The target is a rhodanese-like domain-containing protein from Devosia sp., possibly a single domain of a longer chain. The site spans its N-terminus, stretches of helix and the neighbouring loops and strands.

Target sequence: MTDLMLPLGEFVAHPDRYVLIDVRDESEFSEQHIAGAIHRPLSMLAAETLRIPDDKLPVAVCGKGGGRSAEAAARLRIAGLHGALWLERGTAGWYQARQGI

The binder is an antibody Fv, which starts without a reliable modelled pose.

Starting sequences: VH: DVQLQESGPSLVKPSQTLSLTCSVTGDSRTRKHLSWIRKFPGNRLEYMGYVNLFGSTFYNPSLKSRISITRDTSKNQYYLDLNSVTTEDTATYYCANTTLGYWGQGTLVTVSA VL: DIVLTQSPATLSVTPGNSVSLSCRASQSISDFLHWYQQKSHESPRLLIKAASILESGIPSRFSGSGSGTDFTLSINSVETEDFGMYFCQQALTTLLTFGGGTKLEIK

The two are predicted to dock like this:
């Protein structure tokens, strides 16, 4: 499901275009997450509870990308949150990219 | 409410470029994802691709060498260009937001010598 | 590509009777399936999203069921306004694909 993938570089270059939605479990989110991400576990995901600004796109995030986040992005789009994507390499990838500084 | 309307020529000659415009009014949520879909004679529907809020595109691989989908944010318009058309490209063309289920009225384009 | 096979191609029914239309996917698509109605000279109209969720404004005589590969659109007590084409569409992948349609016509 790479079709709906937001490249990590695009997110890093233009974070203001996106709203991250972390779909991992509470314990995973509490341990480590990308700052500013909204927490909505996949099992409890409901698009009507999300307020996404008209000038931003929702981006589902999981631990390593694909998997839960790809499924979440598809569910968000079918539920009316258009343009929903999922983040390449997820939370782990984002932190790994930061280590390269 | 959302209104999508296709416009462009109804007749295009083989080898030319088919160019269509979609004008969108109403709900700003449709600006996040705008698709083009065509219906062939015999009722077969084919998804052509989309452009998103930031200009990123997806194209059906069967069309990738010939298709371009673009947008003009200042005019709230979306464009479909399909190059090197043949009679097999004769179809009714729709712009749509497929996740909200909003479709334009469709425009028949005939490709004929 | 995910292929959707609709059957029957044509379904003749007397108004007042109930019908079921089938859509089968070439691979599991979970519940990522939409149903559309299209009457002559009109744009497609979304009826059912996510296999079973009735779209706002659609009469309750329409319902959808199924998951995985086998999906059904049911119309309880068909009315004369229901005649036309019905398409299923999968929404799992970015390359959206459509079934070949079922024509619902008066018997």
């Amino acid at each position: 499901m790479t079709d709906l993938m937001l490249p990590l570089g695009e997110f890093v270059a233009h974070p203001d275009r996106y709203v991250l939605i972390d779909v991992r479990d509470e314990s995973e989110f509490s341990e480590q997450h990308i700052a500013g991400a909204i927490h909505r576990p996949l099992s409890m995901l409901a698009a009507e509870t999300l307020r996404i600004p008209d000038d931003k796109l929702p981006v589902a995030v999981c631990g390593k990308g694909g998997g839960r986040s790809a499924e979440a992005a598809a569910r968000l789009r079918i539920a009316g949150l258009h343009g929903a994507l999922w983040l390449e390499r997820g939370t782990a990838g984002w932190y790994q990219a930061r280590q390269g500084i | 409410d959302v209104q999508l309307q296709e416009s462009g020529p109804s007749l295009v000659k083989p080898s030319q470029t088919l160019s269509l415009t979609c004008s969108v009014t109403g709900d700003s949520r449709t600006r996040k994802h705008l698709s083009w879909i065509r219906k062939f004679p015999g009722n077969r529907l084919e998804y052509m691709g989309y452009v998103n809020l930031f200009g990123s595109t997806f194209y059906n691989p069967s069309l990738k060498s010939r298709i371009s989908i673009t947008r003009d944010t200042s005019k709230n318009q979306y464009y479909l260009d399909l190059n090197s058309v043949t009679t097999e490209d004769t179809a009714t063309y729709y712009c749509a937001n497929t996740t909200l289920g909003y479709w334009g009225q469709g425009t028949l384009v005939t490709v004929s010598a | 590509d995910i292929v959707l096979t609709q059957s029957p191609a044509t379904l003749s029914v007397t108004p007042g009777n109930s019908v079921s239309l089938s859509c089968r996917a070439s691979q599991s698509i979970s519940d990522f399936l939409h149903w559309y109605q299209q009457k002559s000279h009109e744009s497609p109209r979304l009826l059912i999203k996510a296999a079973s969720i009735l779209e706002s404004g659609i009469p309750s005589r329409f319902s959808g069921s199924g998951s995985g590969t086998d999906f059904t659109l049911s119309i309880n007590s068909v009315e004369t306004e229901d005649f036309g084409m019905y398409f299923c569409q999968q929404a799992l992948t970015t390359l959206l694909t459509f079934g070949g349609g079922t024509k619902l016509e008066i018997k």

H: and L: mark the binder's heavy and light chains, and unprefixed residues belong to the target. Numbering is sequential along each chain, not by an antibody scheme. Every structure and effect here is computed, not measured. Each trial is compared with the parent sequence, the best design so far.

## Trial 1

Is there any binding benefit from L:p.Phe32Leu, in CDR-L1, where the parent's contacts are unknown?

Prediction: None, it is a liability. The pose stays uncertain, so contacts cannot explain the cost of losing the ring.

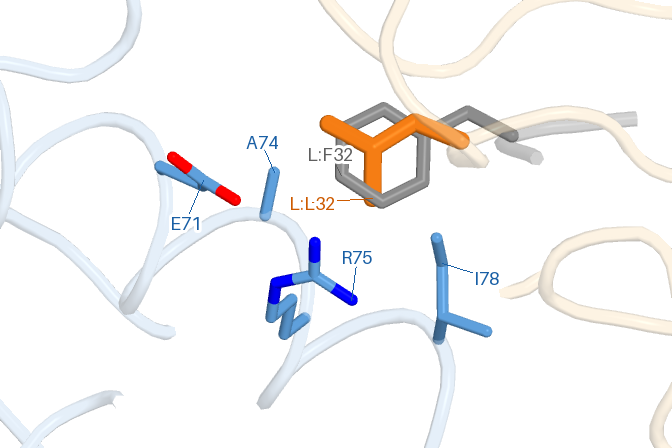
L:p.Phe32Leu with Glu71, Ala74, Arg75 and Ile78; close-ups show old side chains in gray, new ones in orange and target residues in blue. Dashes in these pictures mark polar contacts in a single prediction; the description keeps to bonds found in a majority of the models.

## Trial 2

H:Asn97, in CDR-H3, has no assignable contacts. Before I order H:p.Asn97Phe, does it hurt binding?

Prediction: Yes, modelled binding suffers. Again no dependable pose emerges to show why.

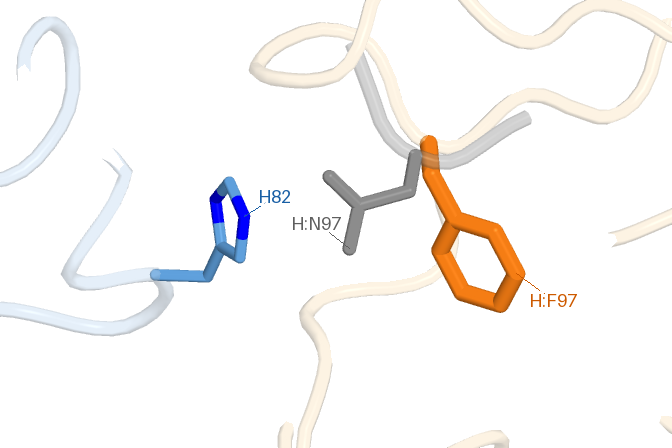
H:p.Asn97Phe with His82.

## Trial 3

My supervisor asks whether H:p.Thr99Asp, at another CDR-H3 position with unknown contacts, makes a better binder. Does it?

Prediction: Yes, far better, and it becomes the parent sequence. A defined pose appears, with H:Asp99 against Arg77 and His82 and hydrogen-bonded to the Gly83 backbone. Its negative charge probably suits the nearby arginine.

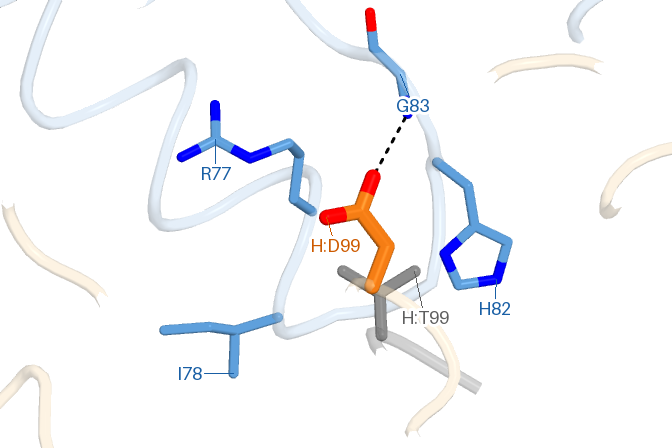
H:p.Thr99Asp with Arg77, Ile78, His82 and Gly83.

## Trial 4

H:Phe54 in CDR-H2 rests on Arg17, Tyr18 and Leu57, and H:Leu100 on His82. Framework L:Lys49 touches Ile78 and hydrogen-bonds to its backbone. Do H:p.Phe54His, H:p.Leu100Pro and L:p.Lys49Met help or harm?

Prediction: They harm. H:His54 keeps the ring's partners and bonds to the Arg17 backbone, but H:Pro100 loses His82 and L:Met49, unable to donate a side-chain hydrogen bond, only grazes Ile78. Those losses may outweigh the gain.

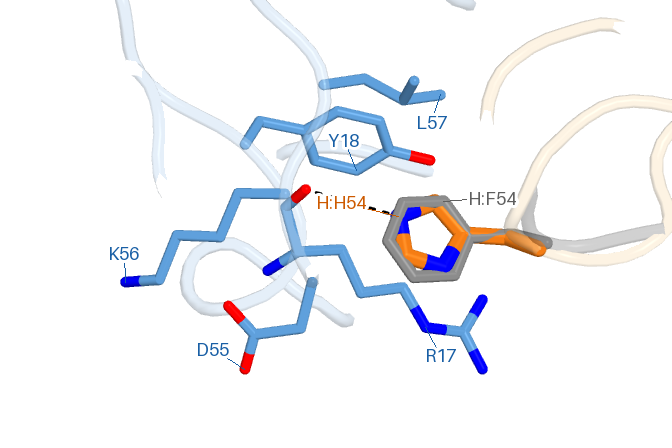
H:p.Phe54His with Arg17, Tyr18 and Leu57.

## Trial 5

H:Lys32 in CDR-H1 bonds to the Pro53 and Lys56 backbones and touches Asp54, Leu57 and His82. H:Leu100 touches His82, L:Asp31 forms a salt bridge with Arg75, and L:Thr94 hydrogen-bonds to Asp3. Any benefit from H:p.Lys32Ala, H:p.Leu100Gln, L:p.Asp31Ser and L:p.Thr94Val?

Prediction: None, they are a major liability. The pose shifts, H:Ala32 retains only His82, and L:Ser31 loses Arg75. H:Gln100 bonds to His82, while L:Val94 merely packs against Asp3 and Leu4. Removing two charged anchors is the likeliest cause.

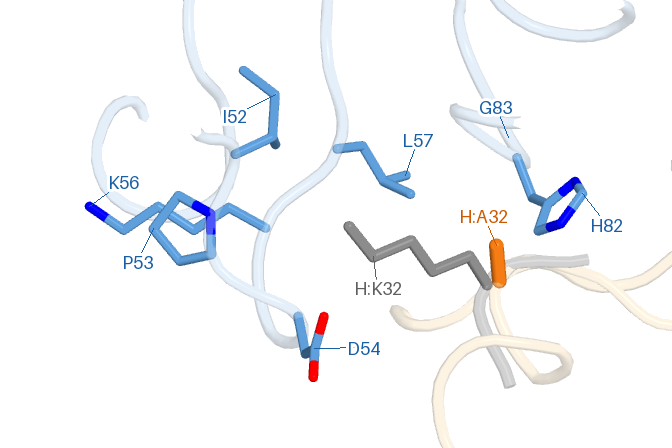
H:p.Lys32Ala with Pro53, Asp54, Lys56, Leu57 and His82.

## Trial 6

H:Thr98 has no stable contact, H:Leu100 touches His82, L:Ser30 grazes Arg75, and L:Phe32 covers Ala74, Arg75 and Ile78. Before I order H:p.Thr98Pro, H:p.Leu100Gln, L:p.Ser30Phe and L:p.Phe32Leu, do they hurt binding?

Prediction: No, they are essentially neutral, and the parent stays. H:Gln100 bonds to the Arg77 backbone and L:Phe30 reaches Glu71, but the smaller L:Leu32 loses Ile78. H:Pro98 makes no lasting contact. Gains and losses may cancel.

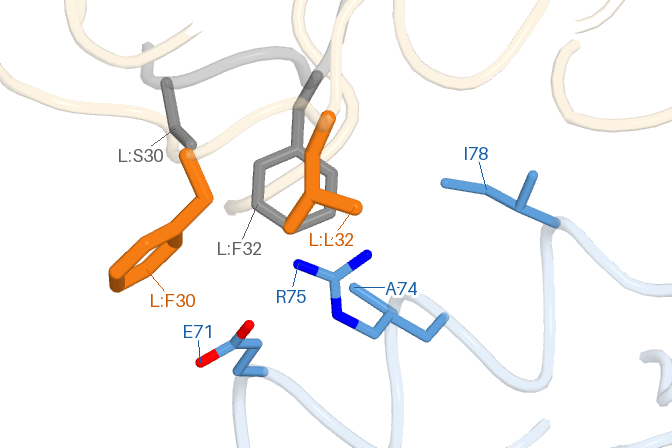
L:p.Phe32Leu and L:p.Ser30Phe with Glu71, Ala74, Arg75 and Ile78.

## Trial 7

H:Leu53 lies against Asp55, Lys56 and Leu57, and H:Asp99 against Arg77, His82 and Gly83. L:Phe32 covers Ala74, Arg75 and Ile78, while L:Thr93 grazes Asp3. Could you check whether H:p.Leu53Lys, H:p.Asp99Leu, L:p.Phe32Ile and L:p.Thr93His make a better binder?

Prediction: No, a poorer one. H:Lys53 bonds to the Asp54 and Lys56 backbones, L:Ile32 keeps the ring's partners, and L:His93 holds nothing steadily. H:Leu99 still packs but lacks both the charge and the Gly83 bond, a plausible cause.

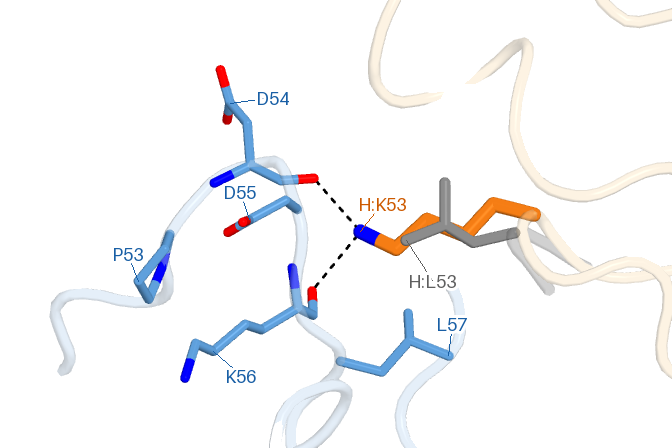
H:p.Leu53Lys with Asp54, Asp55, Lys56 and Leu57.

## Trial 8

H:Thr30 in CDR-H1 has no lasting target contact. Tell me plainly, does H:p.Thr30Arg help or harm?

Prediction: It harms modelled binding greatly. The arginine only brushes Asp54, while H:Ser28 loses its hydrogen bond to Asp54 and H:Arg29 loses His82. In this parent, the long side chain may unsettle the loop.

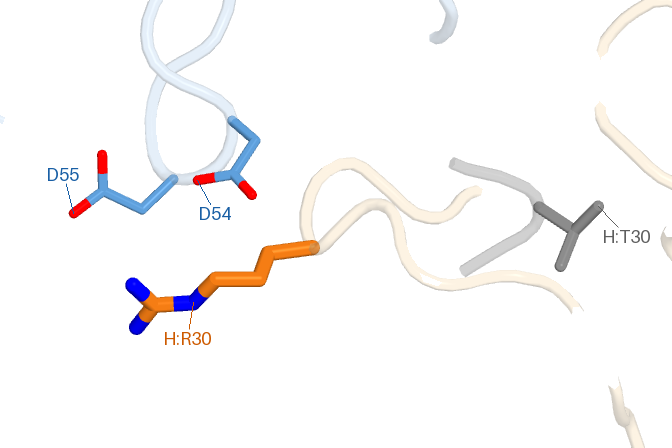
H:p.Thr30Arg with Asp54 and Asp55, the old binder laid onto the new pose.

## Trial 9

H:Asn52 grazes Leu57 and Leu85, L:Asp31 pairs with Arg75, and L:Ala91 grazes Arg77. Any benefit from H:p.Asn52Tyr, L:p.Asp31Ile and L:p.Ala91Gly?

Prediction: None, they are a severe liability, and no reliable pose remains. Isoleucine cannot form the salt bridge, though the other mutations may share the blame.

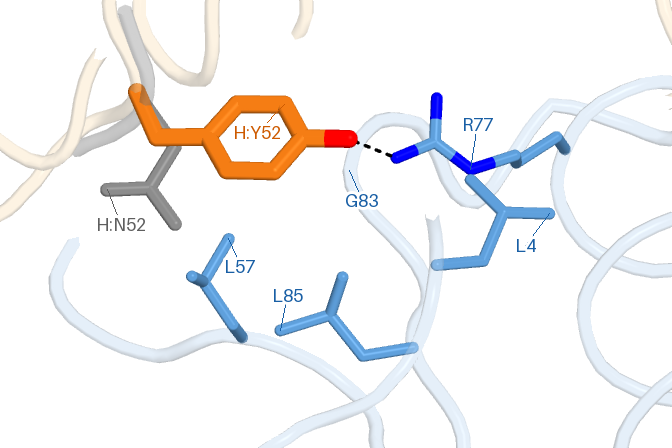
H:p.Asn52Tyr with Leu4, Leu57 and Leu85.

## Trial 10

L:Asp31 in CDR-L1 pairs with Arg75. Before I order L:p.Asp31Trp alone, does it hurt binding?

Prediction: Yes, badly, and the pose becomes uncertain. Since small serine and hydrophobic isoleucine also accompany large predicted losses here, the missing charge seems a better explanation than bulk alone.

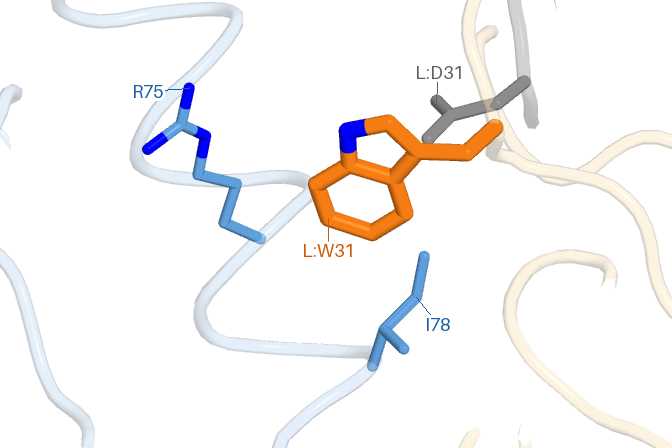
L:p.Asp31Trp with Arg75 and Ile78.

## Trial 11

H:His33 grazes Gly83, H:Leu100 touches His82, and L:Leu96 in CDR-L3 has no stable partner. My supervisor wants to know: do H:p.His33Ile, H:p.Leu100Gln and L:p.Leu96Tyr make a better binder?

Prediction: Yes, and all three enter the parent sequence. H:Ile33 packs against His82 and Gly83, and L:Tyr96 hydrogen-bonds to Arg77. H:Gln100 keeps His82 and adds bonds to the Arg77 and Ile78 backbones, which leucine's side chain cannot make. These gains apparently outweigh H:Asp99 losing its Gly83 bond, but no single mutation can be credited.

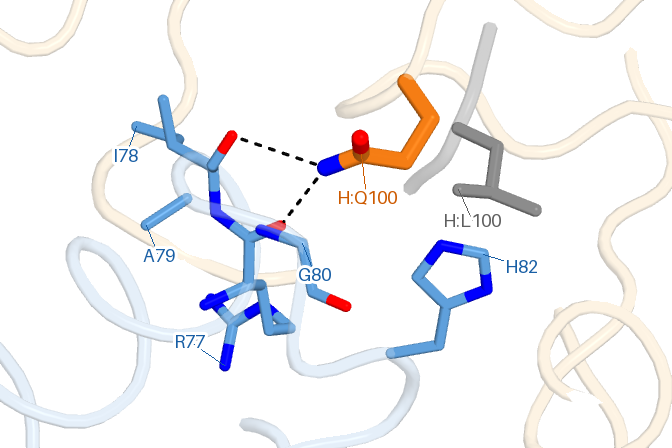
H:p.Leu100Gln with Arg77, Ile78 and His82.

## Trial 12

H:Tyr50 in CDR-H2 rests on Leu4, H:Phe54 on Arg17, Tyr18 and Leu57, and H:Asn97 grazes His82. Do H:p.Tyr50Phe, H:p.Phe54Trp and H:p.Asn97Arg help or harm?

Prediction: They harm greatly, leaving no trustworthy pose. The larger tryptophan or arginine might crowd the interface, but there are no contacts to confirm it.

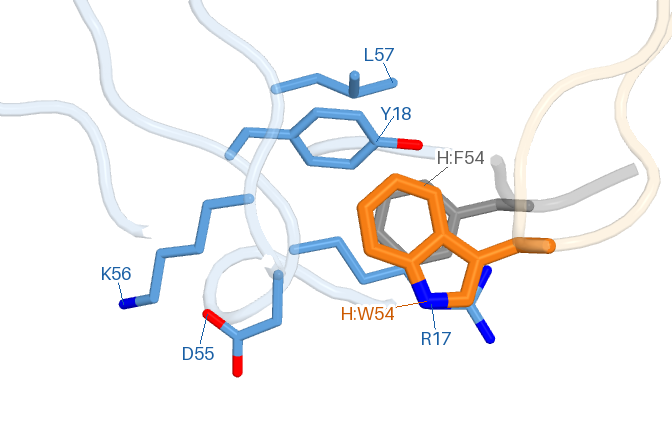
H:p.Phe54Trp with Arg17, Tyr18 and Leu57.

## Trial 13

H:Tyr50, H:Phe54 and H:Asn97 have those same partners, and L:Leu92 grazes Ala74 and Arg77. Any benefit from H:p.Tyr50Ala, H:p.Phe54Tyr, H:p.Asn97Val and L:p.Leu92Phe?

Prediction: None, they are a liability. H:Tyr54 bonds to the Asp55 backbone but loses Tyr18, and H:Val97 packs against His82. H:Ala50 and L:Phe92 keep no steady contact, and L:Tyr96 loses its Arg77 bond. Several small losses probably add up.

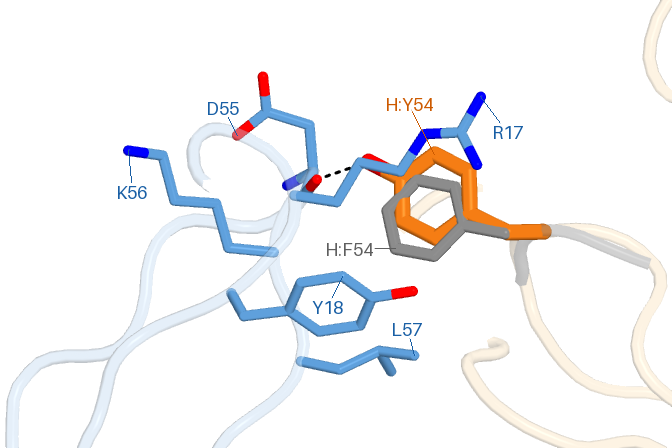
H:p.Phe54Tyr with Arg17, Tyr18, Asp55 and Leu57.

## Trial 14

H:Ile33 touches His82 and Gly83, H:Tyr50 touches Leu4, and L:Tyr96 bonds to Arg77. Before I order H:p.Ile33Arg, H:p.Tyr50Gln and L:p.Tyr96Leu, do they hurt binding?

Prediction: No, they are about neutral, and the parent stays. H:Arg33 reaches Leu4 but sits near the like-charged Arg77, H:Gln50 only brushes Leu4, and L:Leu96 loses the bond. H:Asp99 regains His82 and Gly83, which may compensate.

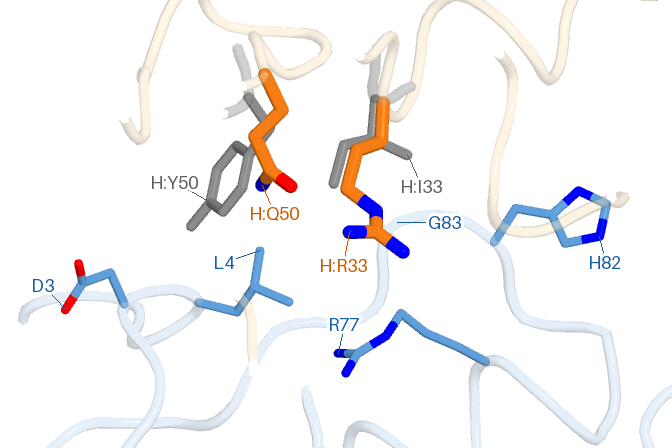
H:p.Ile33Arg and H:p.Tyr50Gln with Leu4, Arg77, His82 and Gly83.

## Trial 15

H:Thr30 now grazes His82, and H:Ser56 has no stable partner. L:Thr94 bonds to the Thr2 and Leu4 backbones, and L:Leu95 grazes Met1. Could you check whether H:p.Thr30Arg, H:p.Ser56Phe, L:p.Thr94Val and L:p.Leu95Pro make a better binder?

Prediction: Yes, and all four join the parent sequence. H:Phe56 gains packing against Glu10, while H:Arg30 only brushes His82. L:Val94 touches Asp3 without the hydrogen bonds, and L:Pro95 has no steady contact. The new ring or a stiffer CDR-L3 may help, but contacts explain little. H:p.Thr30Arg, costly alone earlier, evidently can be accommodated in this setting.

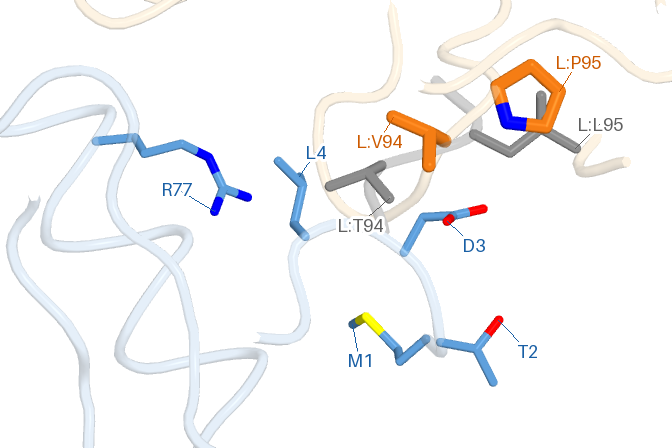
L:p.Thr94Val and L:p.Leu95Pro with Met1, Thr2, Asp3 and Leu4.

## Trial 16

H:Asn52 in CDR-H2 lightly touches Leu57 and Leu85. Tell me plainly, does H:p.Asn52Gln help or harm?

Prediction: It harms. Glutamine brushes only Leu57, and H:Arg29 loses His82. Since both sets containing tyrosine here or this longer amide should be judged by their own parents, the safe inference is only that extra length fits this spot poorly.

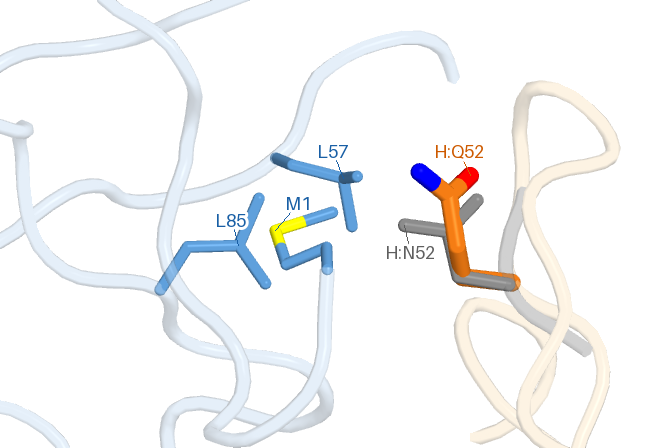
H:p.Asn52Gln with Met1, Leu57 and Leu85.

## Trial 17

H:Arg30 grazes His82, H:Lys32 bonds to the Pro53 and Lys56 backbones, H:Asn52 grazes Leu57 and Leu85, and L:Val94 touches Asp3. Any benefit from H:p.Arg30Ser, H:p.Lys32Ser, H:p.Asn52Tyr and L:p.Val94Gly?

Prediction: None, they are a major liability. The pose shifts, with new hydrogen bonds from H:Ser30 to Asp54, H:Tyr52 to Leu4 and L:Gly94 to Asp3, and a salt bridge from H:Arg31 to Asp54. H:Ser32, however, holds nothing steadily. As with alanine, a short side chain probably cannot replace the lysine's reach.

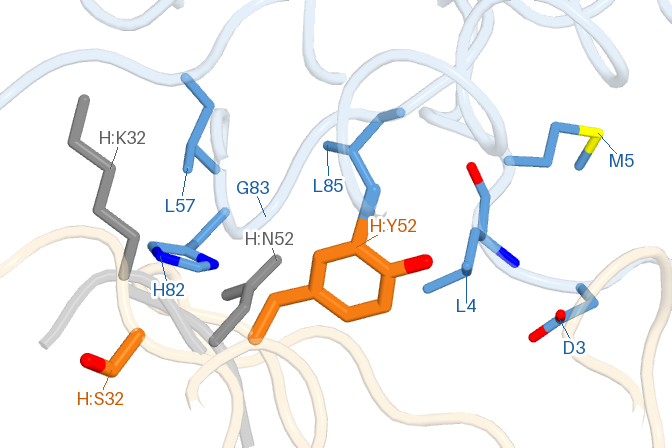
H:p.Lys32Ser and H:p.Asn52Tyr with Leu4, Leu57, His82 and Leu85.

## What the target wants

The best design comes from trial 15 and carries the mutations of trials 3, 11 and 15. It has a confident modelled interface and is predicted to bind far better than the start.

Final sequences: VH: DVQLQESGPSLVKPSQTLSLTCSVTGDSRRRKILSWIRKFPGNRLEYMGYVNLFGFTFYNPSLKSRISITRDTSKNQYYLDLNSVTTEDTATYYCANTDQGYWGQGTLVTVSA VL: DIVLTQSPATLSVTPGNSVSLSCRASQSISDFLHWYQQKSHESPRLLIKAASILESGIPSRFSGSGSGTDFTLSINSVETEDFGMYFCQQALTVPYTFGGGTKLEIK

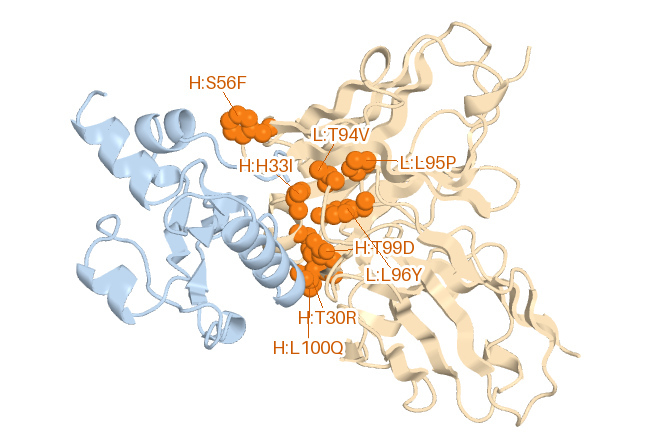
The final complex, with the target pale blue, the binder pale orange and side chains that differ from the start as orange spheres.

The predictions favor acidic side chains facing the target's arginines: L:Asp31 pairs with Arg75, and H:Asp99 finishes in a salt bridge with Arg77. Single mutations support both positions.

They also favor long hydrogen-bond donors that reach exposed backbone, although this evidence comes from combined mutations. H:Lys32 meets Pro53 and Lys56, H:Gln100 meets Arg77 and Ile78, and L:Lys49 meets Ile78.

Nonpolar packing completes the modelled interface. L:Phe32 covers the helix from Glu71 to Ile78, H:Leu53 and H:Phe54 gather around Leu57, H:Tyr50 rests on Leu4, and H:Phe56 on Glu10.

The predictions argue against removing either acid, shortening H:Lys32, enlarging H:Asn52 or putting a bulky residue at H:Asn97. No tested set that replaces H:Phe54 matches its parent, even when the replacement adds a hydrogen bond.